# A nanobody against the ATP synthase F1 epsilon subunit

Target, the ATP synthase F1 epsilon subunit from the canis group: MKYLSVEFITPDAFLEVTNVLSITSYTVDGEFVILPGHEKYIIELRSGIIKLKVDTGLSLFYILNPILKVDLYNCKILANQFINACDVNAVILKKYKQDIEKILHCISDKALLKMAQMQLNFINQIVS

Starting nanobody, numbered sequentially like the target: EVQLVESGGGLVQAGGSLRLSCVASGINYSGFETAWYRQPPGNERDWVATIRGGRISYADSVKGRFTVSRDNAKNTLYLQMNSLEPEDTATYYCWDDFDEIWGQGTLVTVSS

This is the structural model for those sequences.
């Protein structure tokens, strides 16, 4: 078996990517590469880009606050948000930004406010 | 470390209702991929319902009677159980699929 099955899971959505040859991700300590058959492991990743190599090339995702678990041929990535790089356009990013801005005025908890601001910063970095 | 605590169980007559809660603590990923199971006395644990990425699935035996909902601000998953039958008598557990942990369970007894 030469493939990983990768699941992205957020509170509101999930996406499965099959036939993945490798995952390239990044931690505070540098690059972390996962191949099929990887022993069970859980690791926090940096927000940013994660690369999935498939037979047809690379599938790129922007991910926010991800944690990754791999067990042999299965990989789960929990994140606050993910965006396929092929889907990045002004309309999609404007909608995400507007949704976050709507709730900023309703947030009284300092921790939740910081999280919402991090999501805004994440979206703005993707545009730049 | 993630911990799950169920509550809301008790004794109820057939046709009645109960709402169970599963509160998660620690670095919490349970709201992303969480399930309810139940273990009838002397039997194996049976799947009841799962929430995953906002999608909810139910076992056929509880569809239309049980409803899962979630309060992310409180890190709490709910199981609303209506039209309870004696066959629903069980210890109910929540399960965090990512961390692979069980709660301690809460007992529901449905009398005729």
């Amino acid at each position: 078996m030469k493939y990983l099955s990768v699941e992205f899971i957020t509170p509101d959505a999930f996406l499965e990517v099959t036939n993945v040859l490798s995952i390239t991700s990044y931690t505070v300590d540098g690059e972390f590469v996962i191949l099929p058959g990887h022993e069970k492991y859980i690791i926090e990743l940096r927000s940013g880009i994660i690369k999935l190599k498939v037979d047809t090339g690379l599938s790129l995702f922007y991910i926010l606050n991800p944690i990754l678990k791999v067990d042999l041929y299965n990989c789960k990535i929990l994140a606050n948000q993910f965006i396929n790089a092929c889907d990045v356009n002004a309309v999609i990013l404007k909608k995400y930004k507007q949704d976050i801005e709507k709730i900023l005025h309703c947030i009284s908890d300092k921790a939740l406010l910081k999280m919402a601001q991090m999501q805004l910063n994440f979206i703005n970095q993707i545009v730049s | 470390e993630v911990q799950l605590v169920e509550s809301g169980g008790g004794l109820v007559q057939a046709g009645g209702s109960l709402r169970l809660s599963c509160v998660a603590s620690g670095i919490n990923y349970s709201g992303f991929e969480t399930a309810w199971y139940r273990q009838p006395p002397g039997n194996e644990r049976d799947w009841v319902a799962t929430i995953r990425g906002g999608r909810i699935s139910y076992a056929d035996s509880v569809k239309g009677r049980f409803t899962v909902s979630r309060d992310n601000a409180k890190n709490t998953l709910y199981l609303q159980m209506n039209s309870l039958e004696p066959e629903d008598t069980a210890t109910y557990y929540c399960w965090d699929d990512f961390d692979e942990i069980w709660g301690q369970g809460t007992l529901v007894t449905v009398s005729s």

Every structure and binding outcome here is a computed prediction, not an assay result.

## The CDR1 aromatics and the CDR2 turn

The first mutant is Y29→K + G53→H. Binder Y29, in CDR1, rests against target I67 and L78, while G53, in CDR2, makes a backbone hydrogen bond with target A13. Predicted binding is weaker, and no reliable pose emerges. Lysine may suit the hydrophobic patch poorly, or histidine may crowd the backbone pairing; this mutant cannot separate the two.

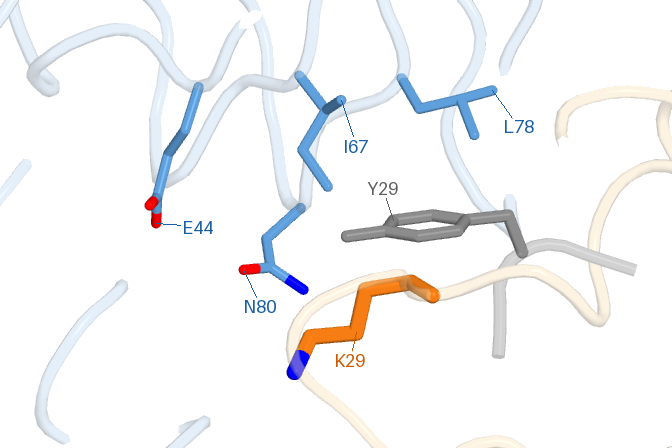
Y29→K, with the old side chain gray, the new one orange, and target E44, I67, L78 and N80 blue. Only one of the repeated predictions is pictured each time, with dashes for its possible hydrogen bonds; the discussion ignores those that don't recur across predictions.

F32→P removes a CDR1 ring that lies against target T10, P11, L78 and A79. Predicted binding is much weaker. The model cannot place the binder with confidence, plausibly because proline fills little of the ring's space and constrains the loop.

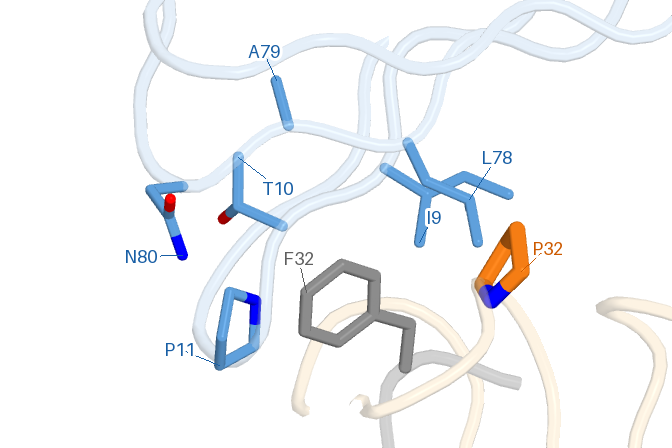
F32→P laid onto the incumbent's pose, near target T10, P11, L78 and A79.

G53→D puts an acid on the backbone that pairs with target A13. The result is far weaker predicted binding, with no dependable pose. Repulsion from target D12 is possible, but simple lack of room could explain it too.

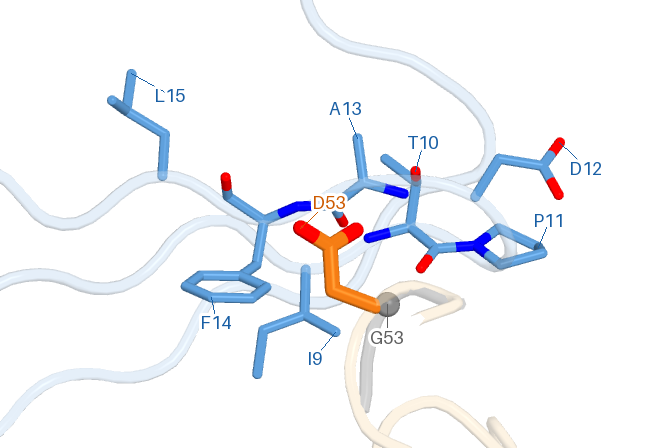
G53→D superimposed on the incumbent's pose, beside target I9 through L15.

R52→K changes a CDR2 residue that forms a salt bridge with target E7 and touches F14. Predicted binding is stronger, and this mutant becomes the incumbent. Lysine keeps both interactions and also meets target I9. Its slimmer end probably lets the chain settle against the hydrophobic strand while still delivering a positive charge to E7.

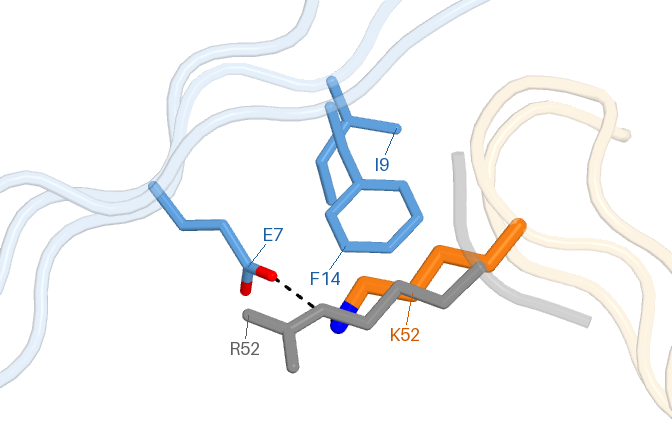
R52→K with target E7, I9 and F14.

## The hydrophobic face around target L78

Y29→W enlarges the ring that covers target I67 and L78. Predicted binding falls sharply, and the pose becomes uncertain. Aromatic character is evidently not enough; the indole may be too bulky or the wrong shape for this patch.

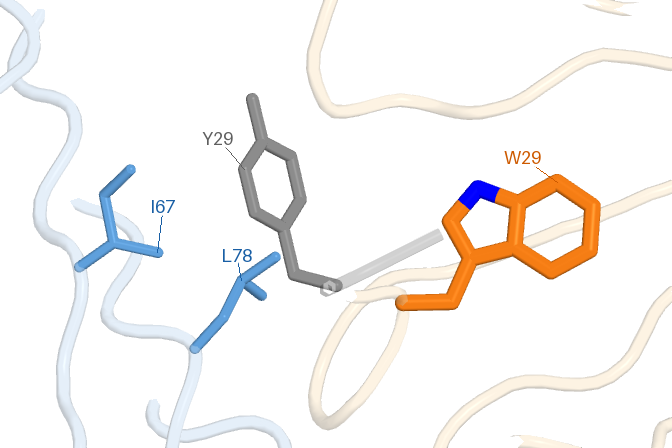
Y29→W laid onto the incumbent's pose, with target I67 and L78.

F32→T + F98→W alters two rings. In the incumbent, binder F32 touches target I9, T10, P11, L78 and A79. F98, in CDR3, sits among target I42, I67, K69, K76 and L78 and makes a backbone hydrogen bond to K69. Together the replacements give much weaker predicted binding. W98 preserves its predecessor's contacts, whereas T32 reaches only L78. That points toward position 32, although neither replacement is tested alone.

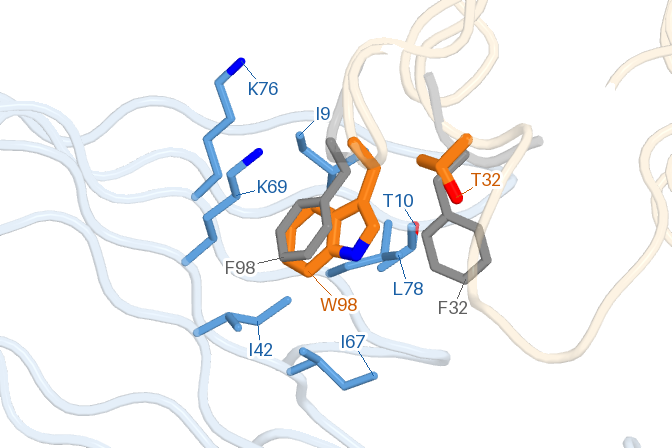
F32→T + F98→W, with target I9, T10, I42, I67, K69, K76 and L78.

F32→I offers a branched aliphatic side chain to the surface between target P11 and L78, which the ring spans. Again predicted binding is far weaker, and no convincing pose is found. Hydrophobicity alone appears insufficient, suggesting that the ring's reach and flatness matter.

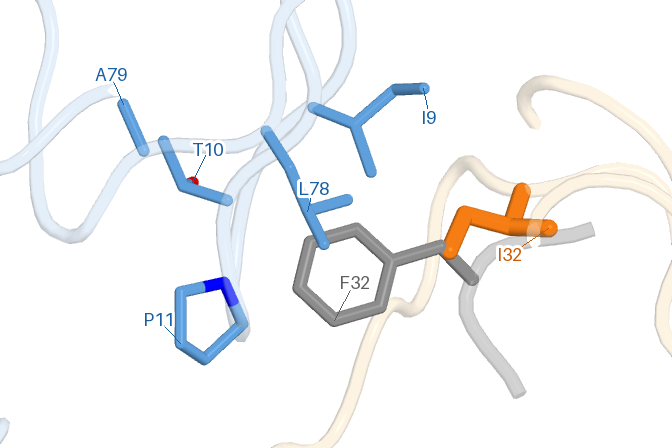
F32→I among target I9, T10, P11, L78 and A79.

## Along target I9 to A13

G53→S adds a small polar side chain where the binder's backbone bonds to target A13. Predicted binding is weaker. Serine hydrogen-bonds to the backbone of target T10 and A13 and touches D12 and A13, but the original backbone-to-backbone bond is gone. The added contacts apparently do not make up for the close approach glycine allows.

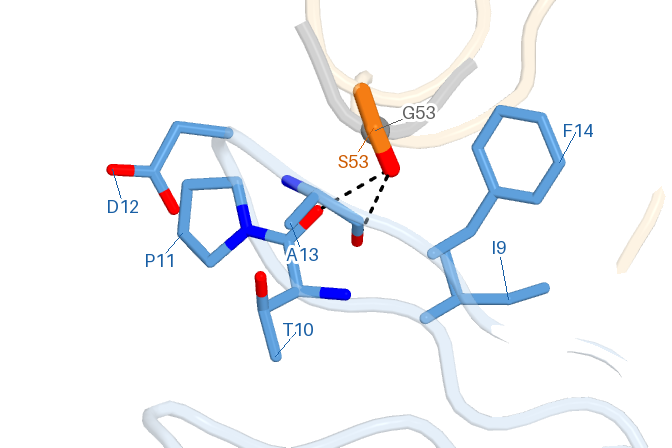
G53→S beside target I9 through F14.

Y29→I + F32→W replaces both CDR1 rings, the first lying on target I67 and L78 and the second extending from I9 and P11 to L78 and A79. A large drop in predicted binding follows. Binder I29 makes no persistent contact, and W32 retains only target L78. Isoleucine may be too short and tryptophan too wide to seat properly, and either could account for the loss.

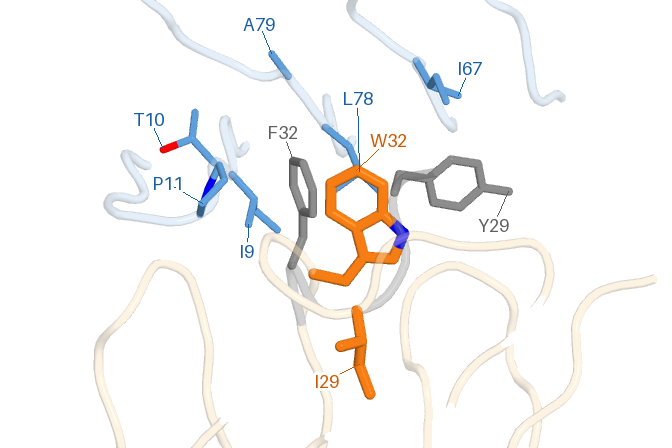
Y29→I + F32→W, with target I9, T10, P11, I67, L78 and A79.

G53→L brings a hydrophobic side chain to the backbone contact with target A13. Predicted binding is much weaker, without a trustworthy pose. Since leucine is uncharged, crowding or backbone strain is a likelier general explanation at this position than charge.

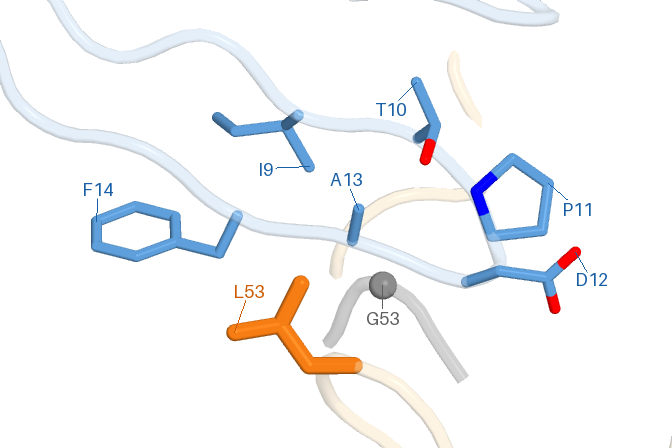
G53→L near target I9 through F14.

G53→N places a neutral amide at that same contact with target A13. This too leaves predicted binding far weaker and the pose unresolved. Asparagine often tolerates turn geometries that favor glycine, so its failure suggests that space itself is limiting.

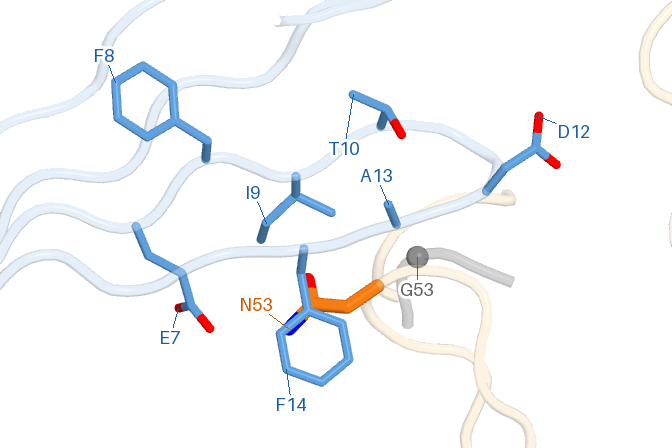
G53→N overlaid on the incumbent's pose, with target E7, T10, D12, A13 and F14 among the residues drawn.

## The margins of the interface

E100→Y removes a CDR3 acid that forms salt bridges with target K40 and K69, though it also lies near the like-charged target D71. Predicted binding weakens greatly, and the binder has no well-defined placement. The lysine pairing probably outweighs any repulsion from D71, and a neutral ring cannot reproduce it.

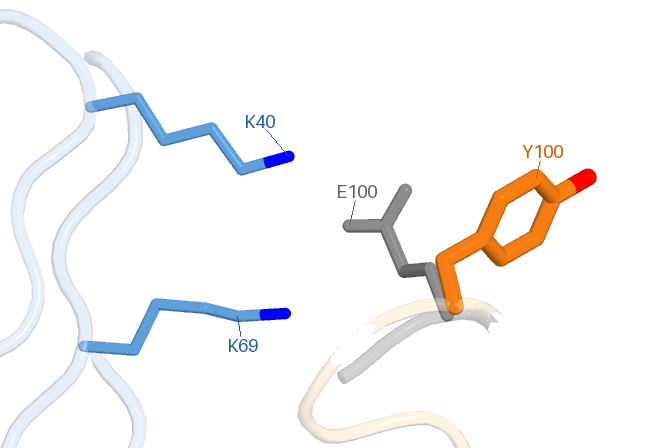
E100→Y laid onto the incumbent's pose, with target K40 and K69.

G31→F adds a ring at a CDR1 position with no lasting target contact. Predicted binding is stronger, so F31 joins K52 in the incumbent. The phenylalanine makes no lasting contact either, and binder Y29 actually loses touch with target I67 and L78. The contacts do not explain the gain; an effect on loop conformation is only a guess.

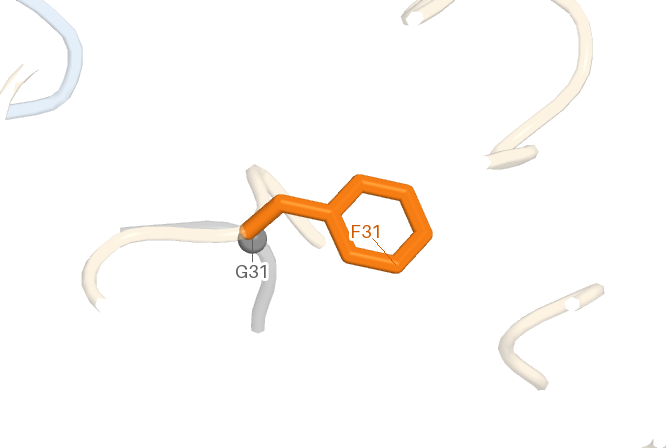
G31→F, with no target residue close enough to be drawn.

## The charged contacts and CDR1

G53→T + D97→K combines a replacement at the backbone bond to target A13 with a charge reversal in CDR3. There, binder D97 forms a salt bridge with target K76 and a backbone hydrogen bond to K69. Predicted binding is far weaker, with no credible pose. Threonine probably crowds the turn, and lysine would face positive charges, so the cause cannot be assigned to one.

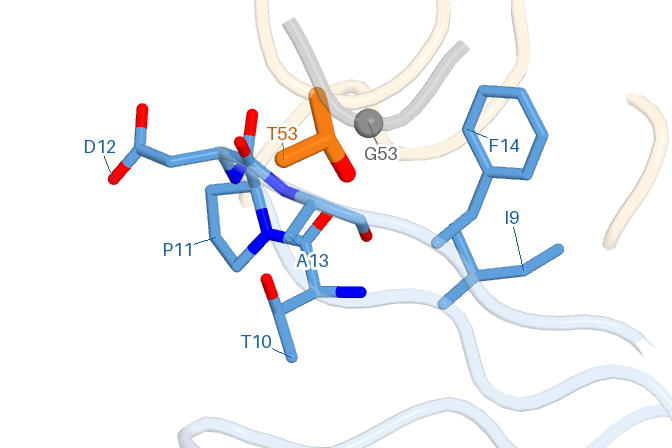
G53→T laid onto the incumbent's pose, beside target I9 through F14.

K52→W + G54→L changes two CDR2 residues. Binder K52 pairs with target E7 and lies against I9 and F14, close to the like-charged K76; G54 bonds backbone to backbone with target P11. The pair produces a steep fall in predicted binding, and the model settles on no pose. Losing the salt bridge and adding bulk to the turn are both plausible causes.

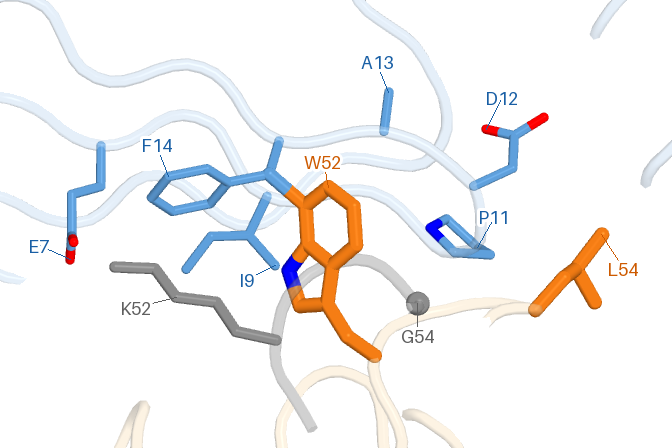
K52→W + G54→L, with target E7, I9 and P11 through F14.

K52→N substitutes a short, neutral side chain for the lysine spanning target E7, I9 and F14. Predicted binding is much weaker, and the placement is unreliable. Asparagine offers neither the charge nor the long aliphatic stretch that lysine and arginine share, and both may be needed here.

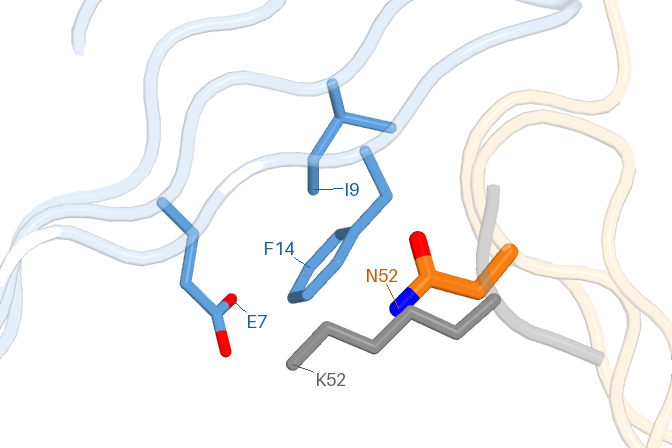
K52→N with target E7, I9 and F14.

I27→M + F32→Y makes two CDR1 replacements. Binder I27 has no consistent target contact, while F32 now touches target I9, T10, P11 and L78. Predicted binding is stronger, and both are carried forward. M27 still makes no consistent contact. Y32 keeps the ring's contacts and regains target A79, while binder Y29 returns to target I67 and L78 and hydrogen-bonds to the backbone of N65. Tyrosine likely preserves the shape position 32 needs, but the gain cannot be credited to either replacement alone.

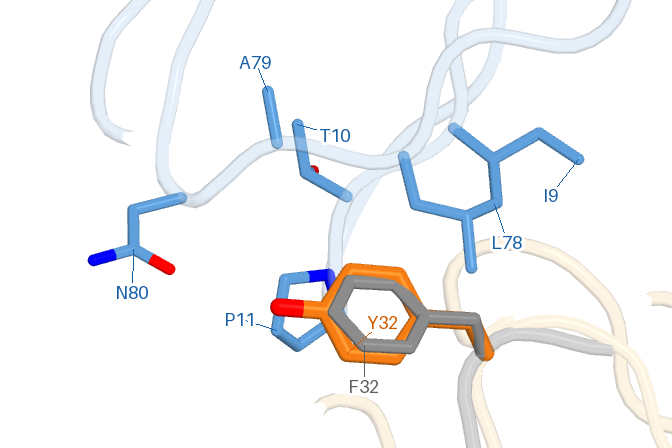
F32→Y with target I9, T10, P11, L78, A79 and N80.

## The complex as a whole

The best design carries I27→M + G31→F + F32→Y + R52→K. Its predicted binding is much stronger than that of the starting nanobody, and the modelled interface is moderately confident.

Final sequence: EVQLVESGGGLVQAGGSLRLSCVASGMNYSFYETAWYRQPPGNERDWVATIKGGRISYADSVKGRFTVSRDNAKNTLYLQMNSLEPEDTATYYCWDDFDEIWGQGTLVTVSS

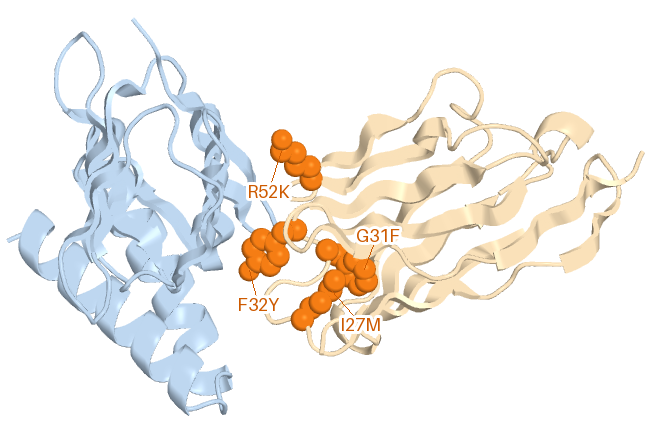
The final complex, with the target pale blue, the binder pale orange, and side chains that differ from the start as orange spheres.

## What the target asks of a binder

The predictions favor aromatic cover for the hydrophobic face around target L78. Binder position 32 does best with phenylalanine or tyrosine, bridging to target I9, T10 and P11. Tyrosine at 29 and phenylalanine at 98 cover target I67 and L78, although Y29's contacts come and go and F98 is never replaced alone. F31 helps for reasons that remain unclear.

Along target P11 to A13, the predictions favor close backbone pairing through glycine at binder 53 and, on thinner evidence, 54. Position 52 needs a long, positive side chain for target E7, with lysine preferred to arginine. Binder acids meet the target's lysines: E100 pairs with K40 and K69, and D97 and the untested E33 pair with K76. Untested binder R55 touches target F14, and framework R70 engages target P11 and D12.

The predictions argue against any side chain at binder 53, tryptophan at 29, non-aromatic residues and possibly tryptophan at 32, and giving up the charges at 52 or 100.